Engineer: The target is a lipocalin/cytosolic fatty-acid binding domain-containing protein from Ditrysia.

Target sequence: MYRGILVFLTIYLTTSEAVTNSTNCGYFQADFDLISALGTWHVVAIIPEKLFPDKDVTCYKMEISETDEAGLRWLINRTTHGPQNKSIIADVKGTIVRQRYHTEHPFDVWSKSTAGIKGCFQQVLSLDLDKNRIHKTLAHDAMMQLHIVDSKDGSSPFLMQMLWGKLISVVVYRRNQGITEEQLKPIFELATKIRGPQRLPKICDNPLKDILLQ

Starting minibinder: NEDEEIMNFLLEDAEDFADVLTYLYDENSKDEMLISHLINALLGSLEVRKKDIKNKKYKALVEKTHKELENAKSLKEAIEVIKKFIKETKKLMQ

Structure prediction before any mutation:
Amino acid sequence: MYRGILVFLTIYLTTSEAVTNSTNCGYFQADFDLISALGTWHVVAIIPEKLFPDKDVTCYKMEISETDEAGLRWLINRTTHGPQNKSIIADVKGTIVRQRYHTEHPFDVWSKSTAGIKGCFQQVLSLDLDKNRIHKTLAHDAMMQLHIVDSKDGSSPFLMQMLWGKLISVVVYRRNQGITEEQLKPIFELATKIRGPQRLPKICDNPLKDILLQ
Amino acid sequence: NEDEEIMNFLLEDAEDFADVLTYLYDENSKDEMLISHLINALLGSLEVRKKDIKNKKYKALVEKTHKELENAKSLKEAIEVIKKFIKETKKLMQ
Repeated sequence: MYRGILVFLTIYLTTSEAVTNSTNCGYFQADFDLISALGTWHVVAIIPEKLFPDKDVTCYKMEISETDEAGLRWLINRTTHGPQNKSIIADVKGTIVRQRYHTEHPFDVWSKSTAGIKGCFQQVLSLDLDKNRIHKTLAHDAMMQLHIVDSKDGSSPFLMQMLWGKLISVVVYRRNQGITEEQLKPIFELATKIRGPQRLPKICDNPLKDILLQ
Repeated sequence: NEDEEIMNFLLEDAEDFADVLTYLYDENSKDEMLISHLINALLGSLEVRKKDIKNKKYKALVEKTHKELENAKSLKEAIEVIKKFIKETKKLMQ
């Protein structure tokens, strides 16, 4: 009677793993180059998450600029939560990126690259809600990941931004407005390989898209 | 001590996020990008900071809040989870 059979059965029974923390970059090594990423990007699509409402997606502009560690440290020193936020960002040297979102309530995200995972950034949120005179600089422990995808047809590249914020899983950007379902398919397939099963993507509203569809 | 400092940090964080999220919800805001970043920030703080809490009651409350926020089914429910955390934290820390 061979004990080797029991060993094989034990190995095959331990394939499932518990859900891990969702707010960190995974094992994916993104293709990210800061110089290639600088400047203006247009939201062309999103891959929604659980909390995303049943509505259309607005096309936003987002601008990427380079900044330095001194600027990030100056921003952290202005946070409402005091010095405890500073230790999480200050422990890692790296590339510092500023993203400005031109949404309904414009805001900035300052990010610092992390060691070991390419394209992964730790974020500090800065927001200014002028309408209600709410002016806050917030720091937080959250991450995002940026990945540049070359177009197969030689057109401008895509920028994928992976988030863990419960409304949006992935933001898809281009240098120009507009995307077709055919162009989006490989991006969605890639996102599924990285993140697991995804909700169907939503192409953002575009005034030129409405004209072209008539 | 250190646990109370962590809990005060999380409490101030939660109060600020609840204020901003409530404002956006009441305005029927369509700013899904900003709302996503706010929820991600609070989830991140709860996840990172719970590791350093030694007090069993404080740690249990933070872990419960993190799980409830991860499982929220709407923005309204998420805001209610945050407001509940604020109330319970203030009660525990008296």

Analyst: All structures and outcomes here are computational predictions, untested by experiment.

Engineer: What does D13Y+S29H do, in the binder's first helix and the loop after it?

Analyst: The pair is predicted to be deleterious, so the start remains the current lead. Tyr13 gives up aspartate's hydrogen bond to target His81 for one to the Ala139 backbone, while position 29 switches its hydrogen bond from target Glu104 to His105. Binder Glu32 also loses its salt bridge to target Lys55. Neither mutation can be blamed alone.

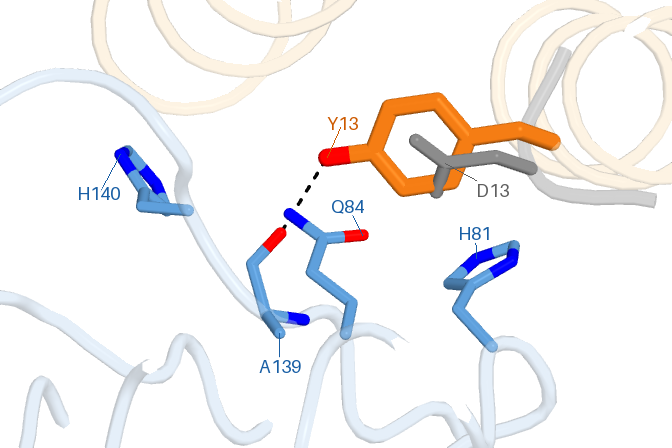
D13Y, with the old side chain gray, the new one orange, and target His81, Gln84, Ala139 and His140 blue. Dashes in these pictures mark polar contacts in a single prediction; the description keeps to bonds found in a majority of the models.

Engineer: And F9Y, in the first helix?

Analyst: It is predicted to be neutral and is not kept. The ring still lies against target Gln84 but trades His81 for Pro83, suggesting that either aromatic side chain suits this loop.

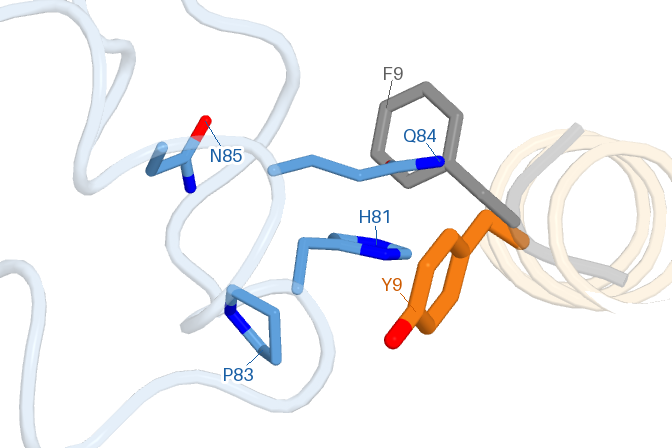
F9Y beside target His81, Pro83, Gln84 and Asn85.

Engineer: How about E32Q+R49K, in the second helix?

Analyst: The prediction is neutral, leaving the lead unchanged. Gln32 stays against target Phe52 without glutamate's salt bridge to Lys55, and Lys49 loses arginine's bridge to target Asp141. Neither bridge appears essential.

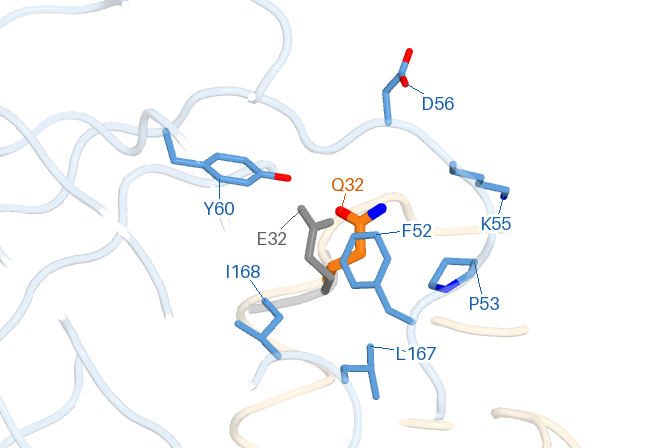
E32Q among target residues including Phe52, Lys55 and Leu167.

Engineer: What comes of D19E+Y23W, in the first helix?

Analyst: This step is also predicted to be neutral and is set aside. Trp23 rests against target His105 and Asn132, whereas tyrosine only skimmed the surface, and position 19 remains marginal. The added contact brings no evident gain.

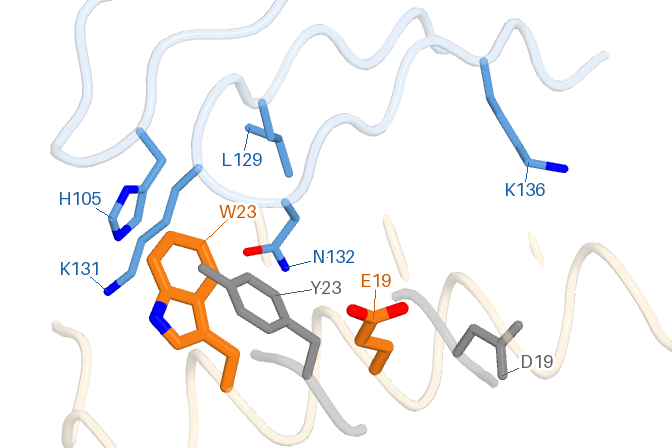
D19E+Y23W near target His105, Lys131, Asn132 and Lys136.

Engineer: And G44L+A72G, in the second helix and a later loop?

Analyst: Together they are predicted to be deleterious, and both are dropped. Leu44 reaches target Asp141 and Ala142, where glycine made little contact, but binder Val48 loses Asp141. Position 72 hardly meets the target either way. Leucine may crowd the site, or Gly72 may loosen the binder.

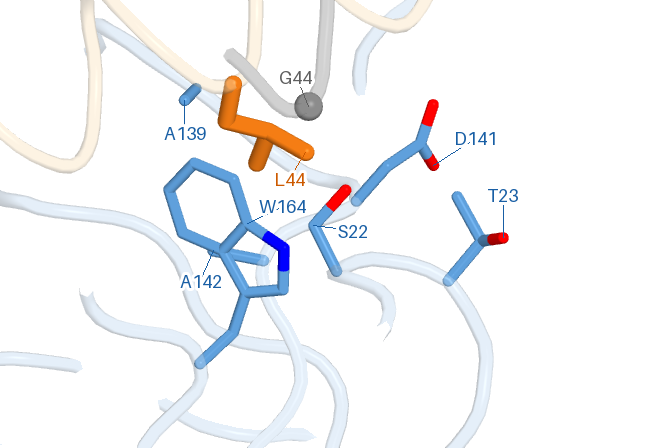
G44L with target Thr23, Asp141, Ala142 and Trp164.

Engineer: What about D13L alone?

Analyst: That mutation is predicted to be beneficial and gives the new lead. Leu13 forgoes the hydrogen bond to target His81 and settles against Leu138, while binder Val20 and Leu34 pick up target Leu127. An aliphatic side chain probably suits this nonpolar strand surface better than a charged one.

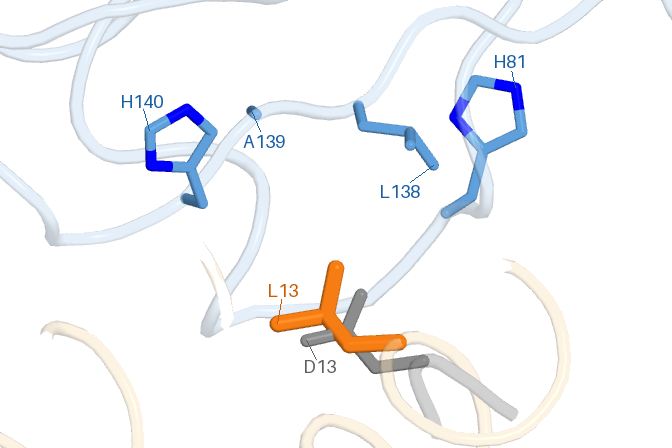
D13L beside target His81, Leu138, Ala139 and His140.

Engineer: How does R49L+L69Y fare, in the second and third helices?

Analyst: It is predicted to be neutral, so the lead stands. Leu49 meets target Pro83, replacing arginine's contacts with Gln84 and Asp141, and position 69 still only grazes target Lys166. The binder shifts, and its Asp16 loses the salt bridge to target Lys136, perhaps offset by new packing along the first helix.

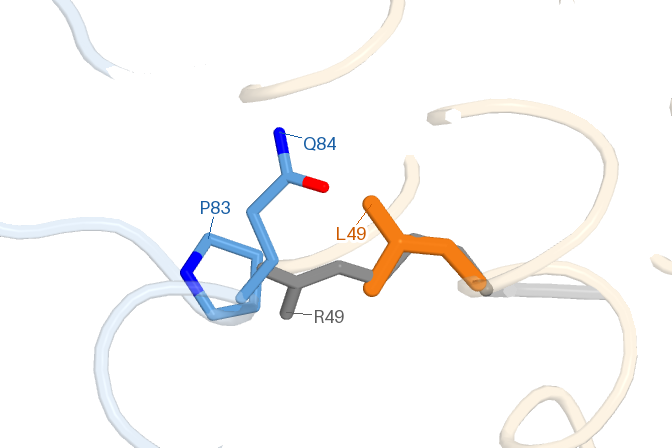
R49L near target Pro83 and Gln84, with the old binder laid onto the new pose.

Engineer: And F17I+G44A, in the first and second helices?

Analyst: Predicted to be beneficial, this pair joins D13L in the lead. Ile17 largely withdraws from target Leu138, while Ala44 makes firmer contact with target Ala142 than glycine did. Binder Leu13 also gains target His140. Alanine favors helices and may fit where leucine was too bulky, though the credit cannot be divided between the mutations.

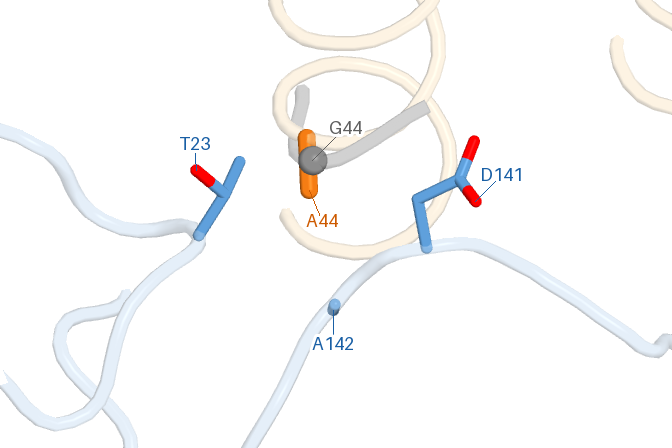
G44A beside target Thr23, Asp141 and Ala142.

Engineer: What does the charge reversal E47K do in the second helix?

Analyst: Its predicted effect is neutral, and it is not carried forward. Glu47 only brushes target Asn21, Ser22 and Thr23, and lysine finds no lasting partner, so charge seems to matter little here.

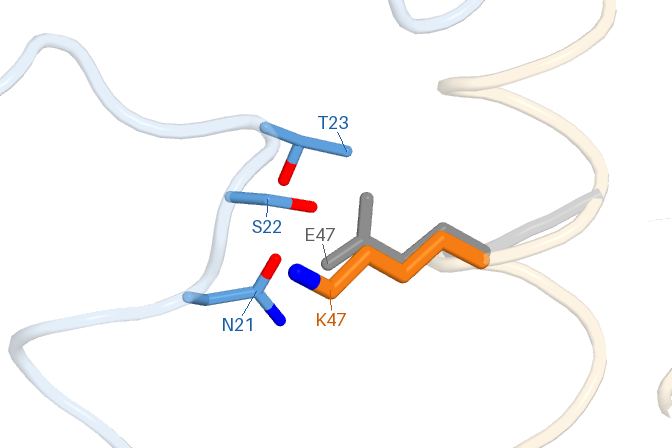
E47K near target Asn21, Ser22 and Thr23.

Engineer: How about E12K+S29A, in the first helix and the following loop?

Analyst: This step is predicted to be beneficial and becomes the current lead. Lys12 leans on target His81 instead of hydrogen bonding to it, and Ala29 loses serine's bond to target Glu104. Meanwhile binder Asp16 gains hydrogen bonds to target Thr80 and the His81 backbone, so the benefit may come indirectly, from a better seated helix.

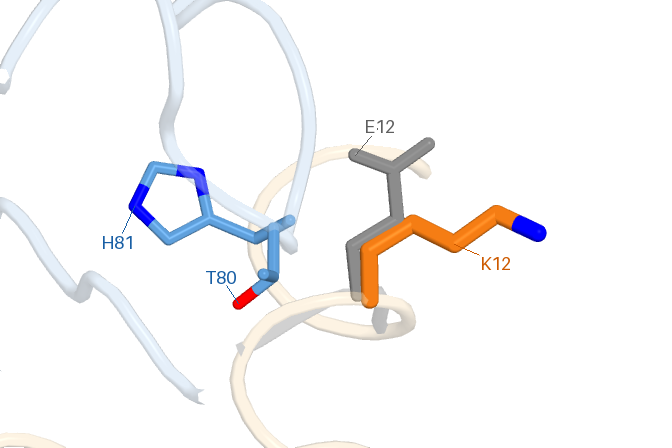
E12K with target Thr80 and His81.

Engineer: And D19E+H37F, across the first two helices?

Analyst: The combination is predicted to be deleterious and is discarded. Glu19 retains the lead's salt bridge to target Lys136 but packs less closely. Phe37 extends to target Val109 and Gln123, yet cannot make histidine's hydrogen bond to Tyr101. That loss is a plausible cause, since D19E was tolerated earlier, though in a different background.

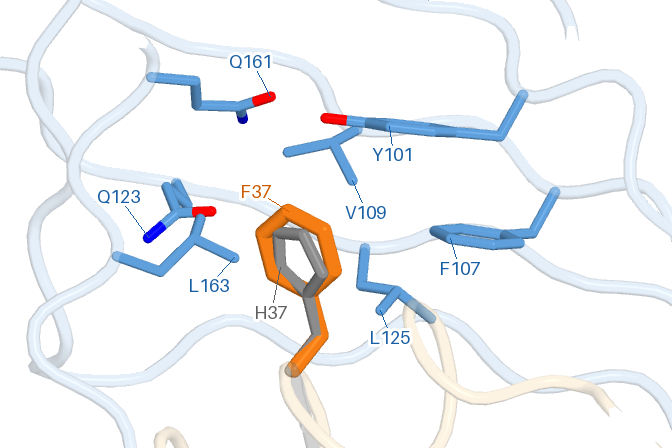
H37F among target Tyr101, Phe107, Val109, Gln123, Leu125 and Leu163.

Engineer: What happens with F9Q+A29H?

Analyst: It is predicted to be strongly deleterious, and the lead holds. Gln9 loses most of the ring's contact with target His81 and Gln84, although His29 gains a hydrogen bond to target Glu104. Since tyrosine was tolerated at position 9, the missing ring may matter, but His29 has now appeared in two unfavorable pairs.

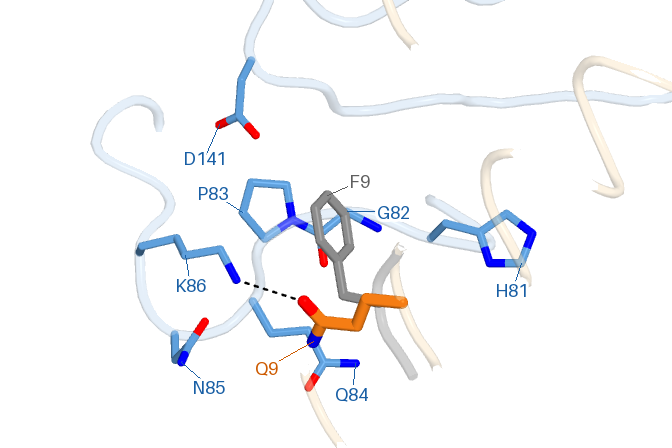
F9Q beside target His81, Gly82, Pro83 and Gln84.

Engineer: And E32I+L34F, early in the second helix?

Analyst: The prediction is deleterious, so neither is kept. Position 32 moves from target Phe52 and Leu167 to Lys55 and Ile168, adding a backbone hydrogen bond with Asp56. Phe34 keeps target Phe107 and Leu127 but exchanges Leu125 for His105. The new shapes may seat the helix less well.

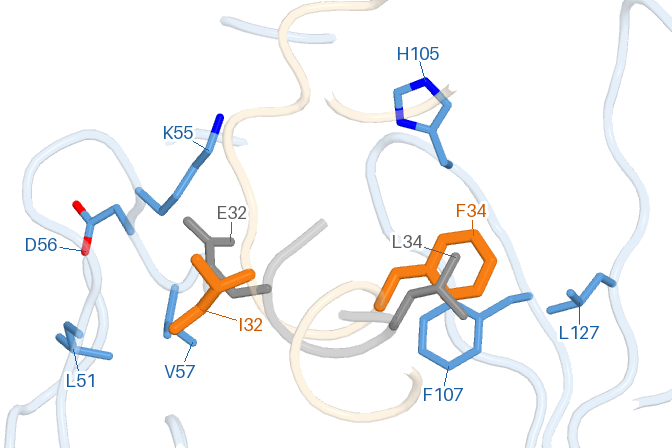
E32I+L34F with target Lys55, Asp56, His105, Phe107 and Leu127.

Engineer: What about D16K+D31E, in the first helix and the loop?

Analyst: These mutations are predicted to be strongly deleterious and are dropped. Lys16 still hydrogen bonds to target Thr80, but replaces the salt bridge to Lys136 with a pairing of positive charges, a likely penalty. Glu31 adds hydrogen bonds to target Thr103 and the Glu104 backbone while staying near that residue's negative charge, so it may contribute too.

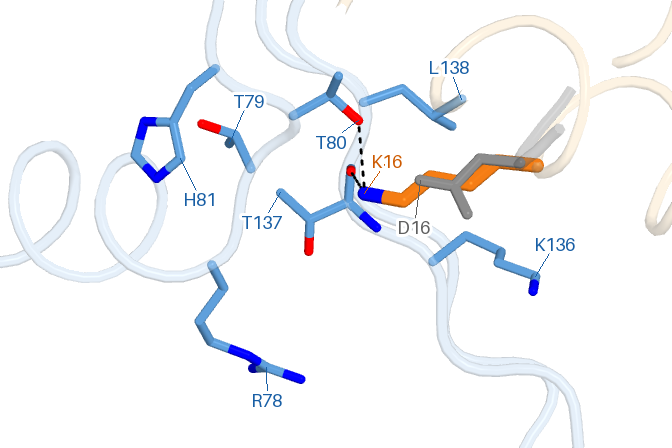
D16K near target Thr80, His81, Lys136, Thr137 and Leu138.

Engineer: How does A29P+A41Q do, in the loop and second helix?

Analyst: Strongly deleterious is again the prediction, leaving the lead in place. Pro29 loses alanine's faint contact with the target. Gln41 leaves target His140 for Leu125 and the Ala139 backbone, and binder Asp19 loses its bridge to target Lys136. Proline may strain the loop, or glutamine may be too large for its site.

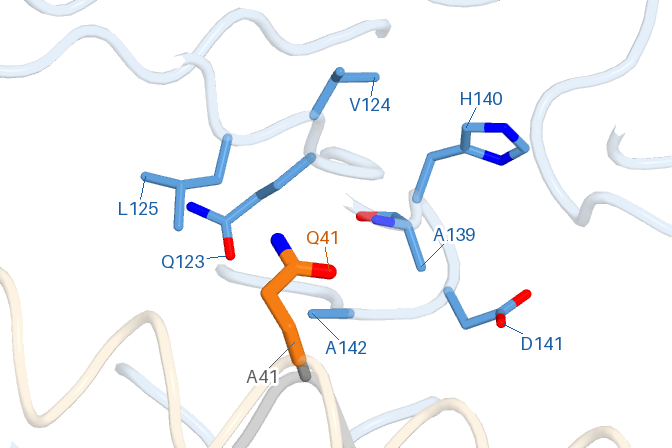
A41Q among target Gln123, Leu125, Ala139 and His140.

Engineer: And M33I+S36A, in the second helix?

Analyst: This step is predicted to be neutral and is not adopted. Ile33 holds target Tyr101 and Phe107, swapping Leu163 and Val171 for Tyr60. Ala36 rests against target Ile168 instead of hydrogen bonding to its backbone. The exchanges seem to balance.

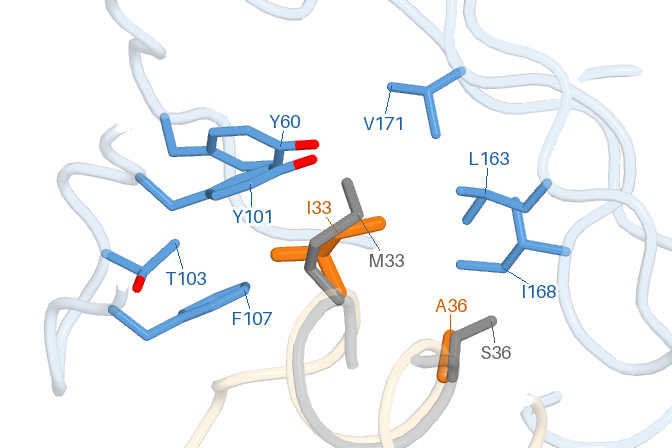
M33I+S36A with target Tyr60, Tyr101, Phe107 and Ile168.

Engineer: Which design ranks highest overall?

Analyst: The one carrying E12K+D13L+F17I+S29A+G44A, a set predicted to be strongly beneficial relative to the start, with a confidently modelled interface.

Final sequence: NEDEEIMNFLLKLAEDIADVLTYLYDENAKDEMLISHLINALLASLEVRKKDIKNKKYKALVEKTHKELENAKSLKEAIEVIKKFIKETKKLMQ

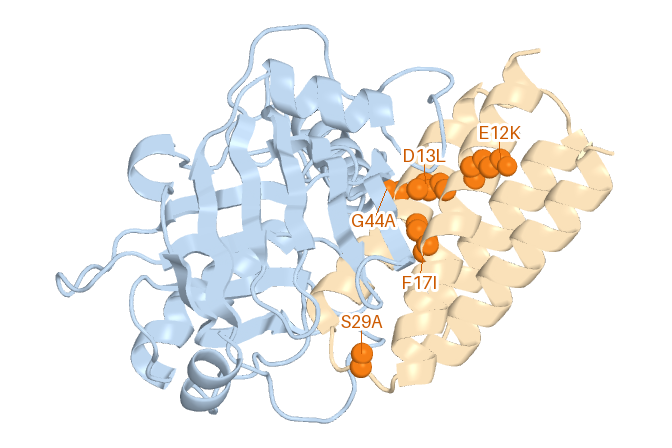
The final complex, with the target pale blue, the binder pale orange, and side chains that differ from the start as orange spheres.

Engineer: What does this target want from a binder?

Analyst: The predictions favor nonpolar side chains along the target's strands: binder Leu13 against Leu138, Val20 against Leu127, and Met33 and Leu34 against Phe107. Leucine at 13 is the only gain traced to a single mutation. Around these, they favor binder Asp16 and Asp19 facing target Lys136, binder His37 hydrogen bonding to target Tyr101, an aromatic ring at binder position 9, and small alanines at 29, 41 and 44. Binder positions 23, 47 and 49 appear more tolerant.

The changes to avoid are inferred from paired mutations, so each is tentative: positive charge at 16, loss of the ring at 9, histidine or proline at 29, isoleucine at 32, phenylalanine at 34 or 37, and bulk at 41 or 44. Extra contacts alone do not reliably improve predicted binding.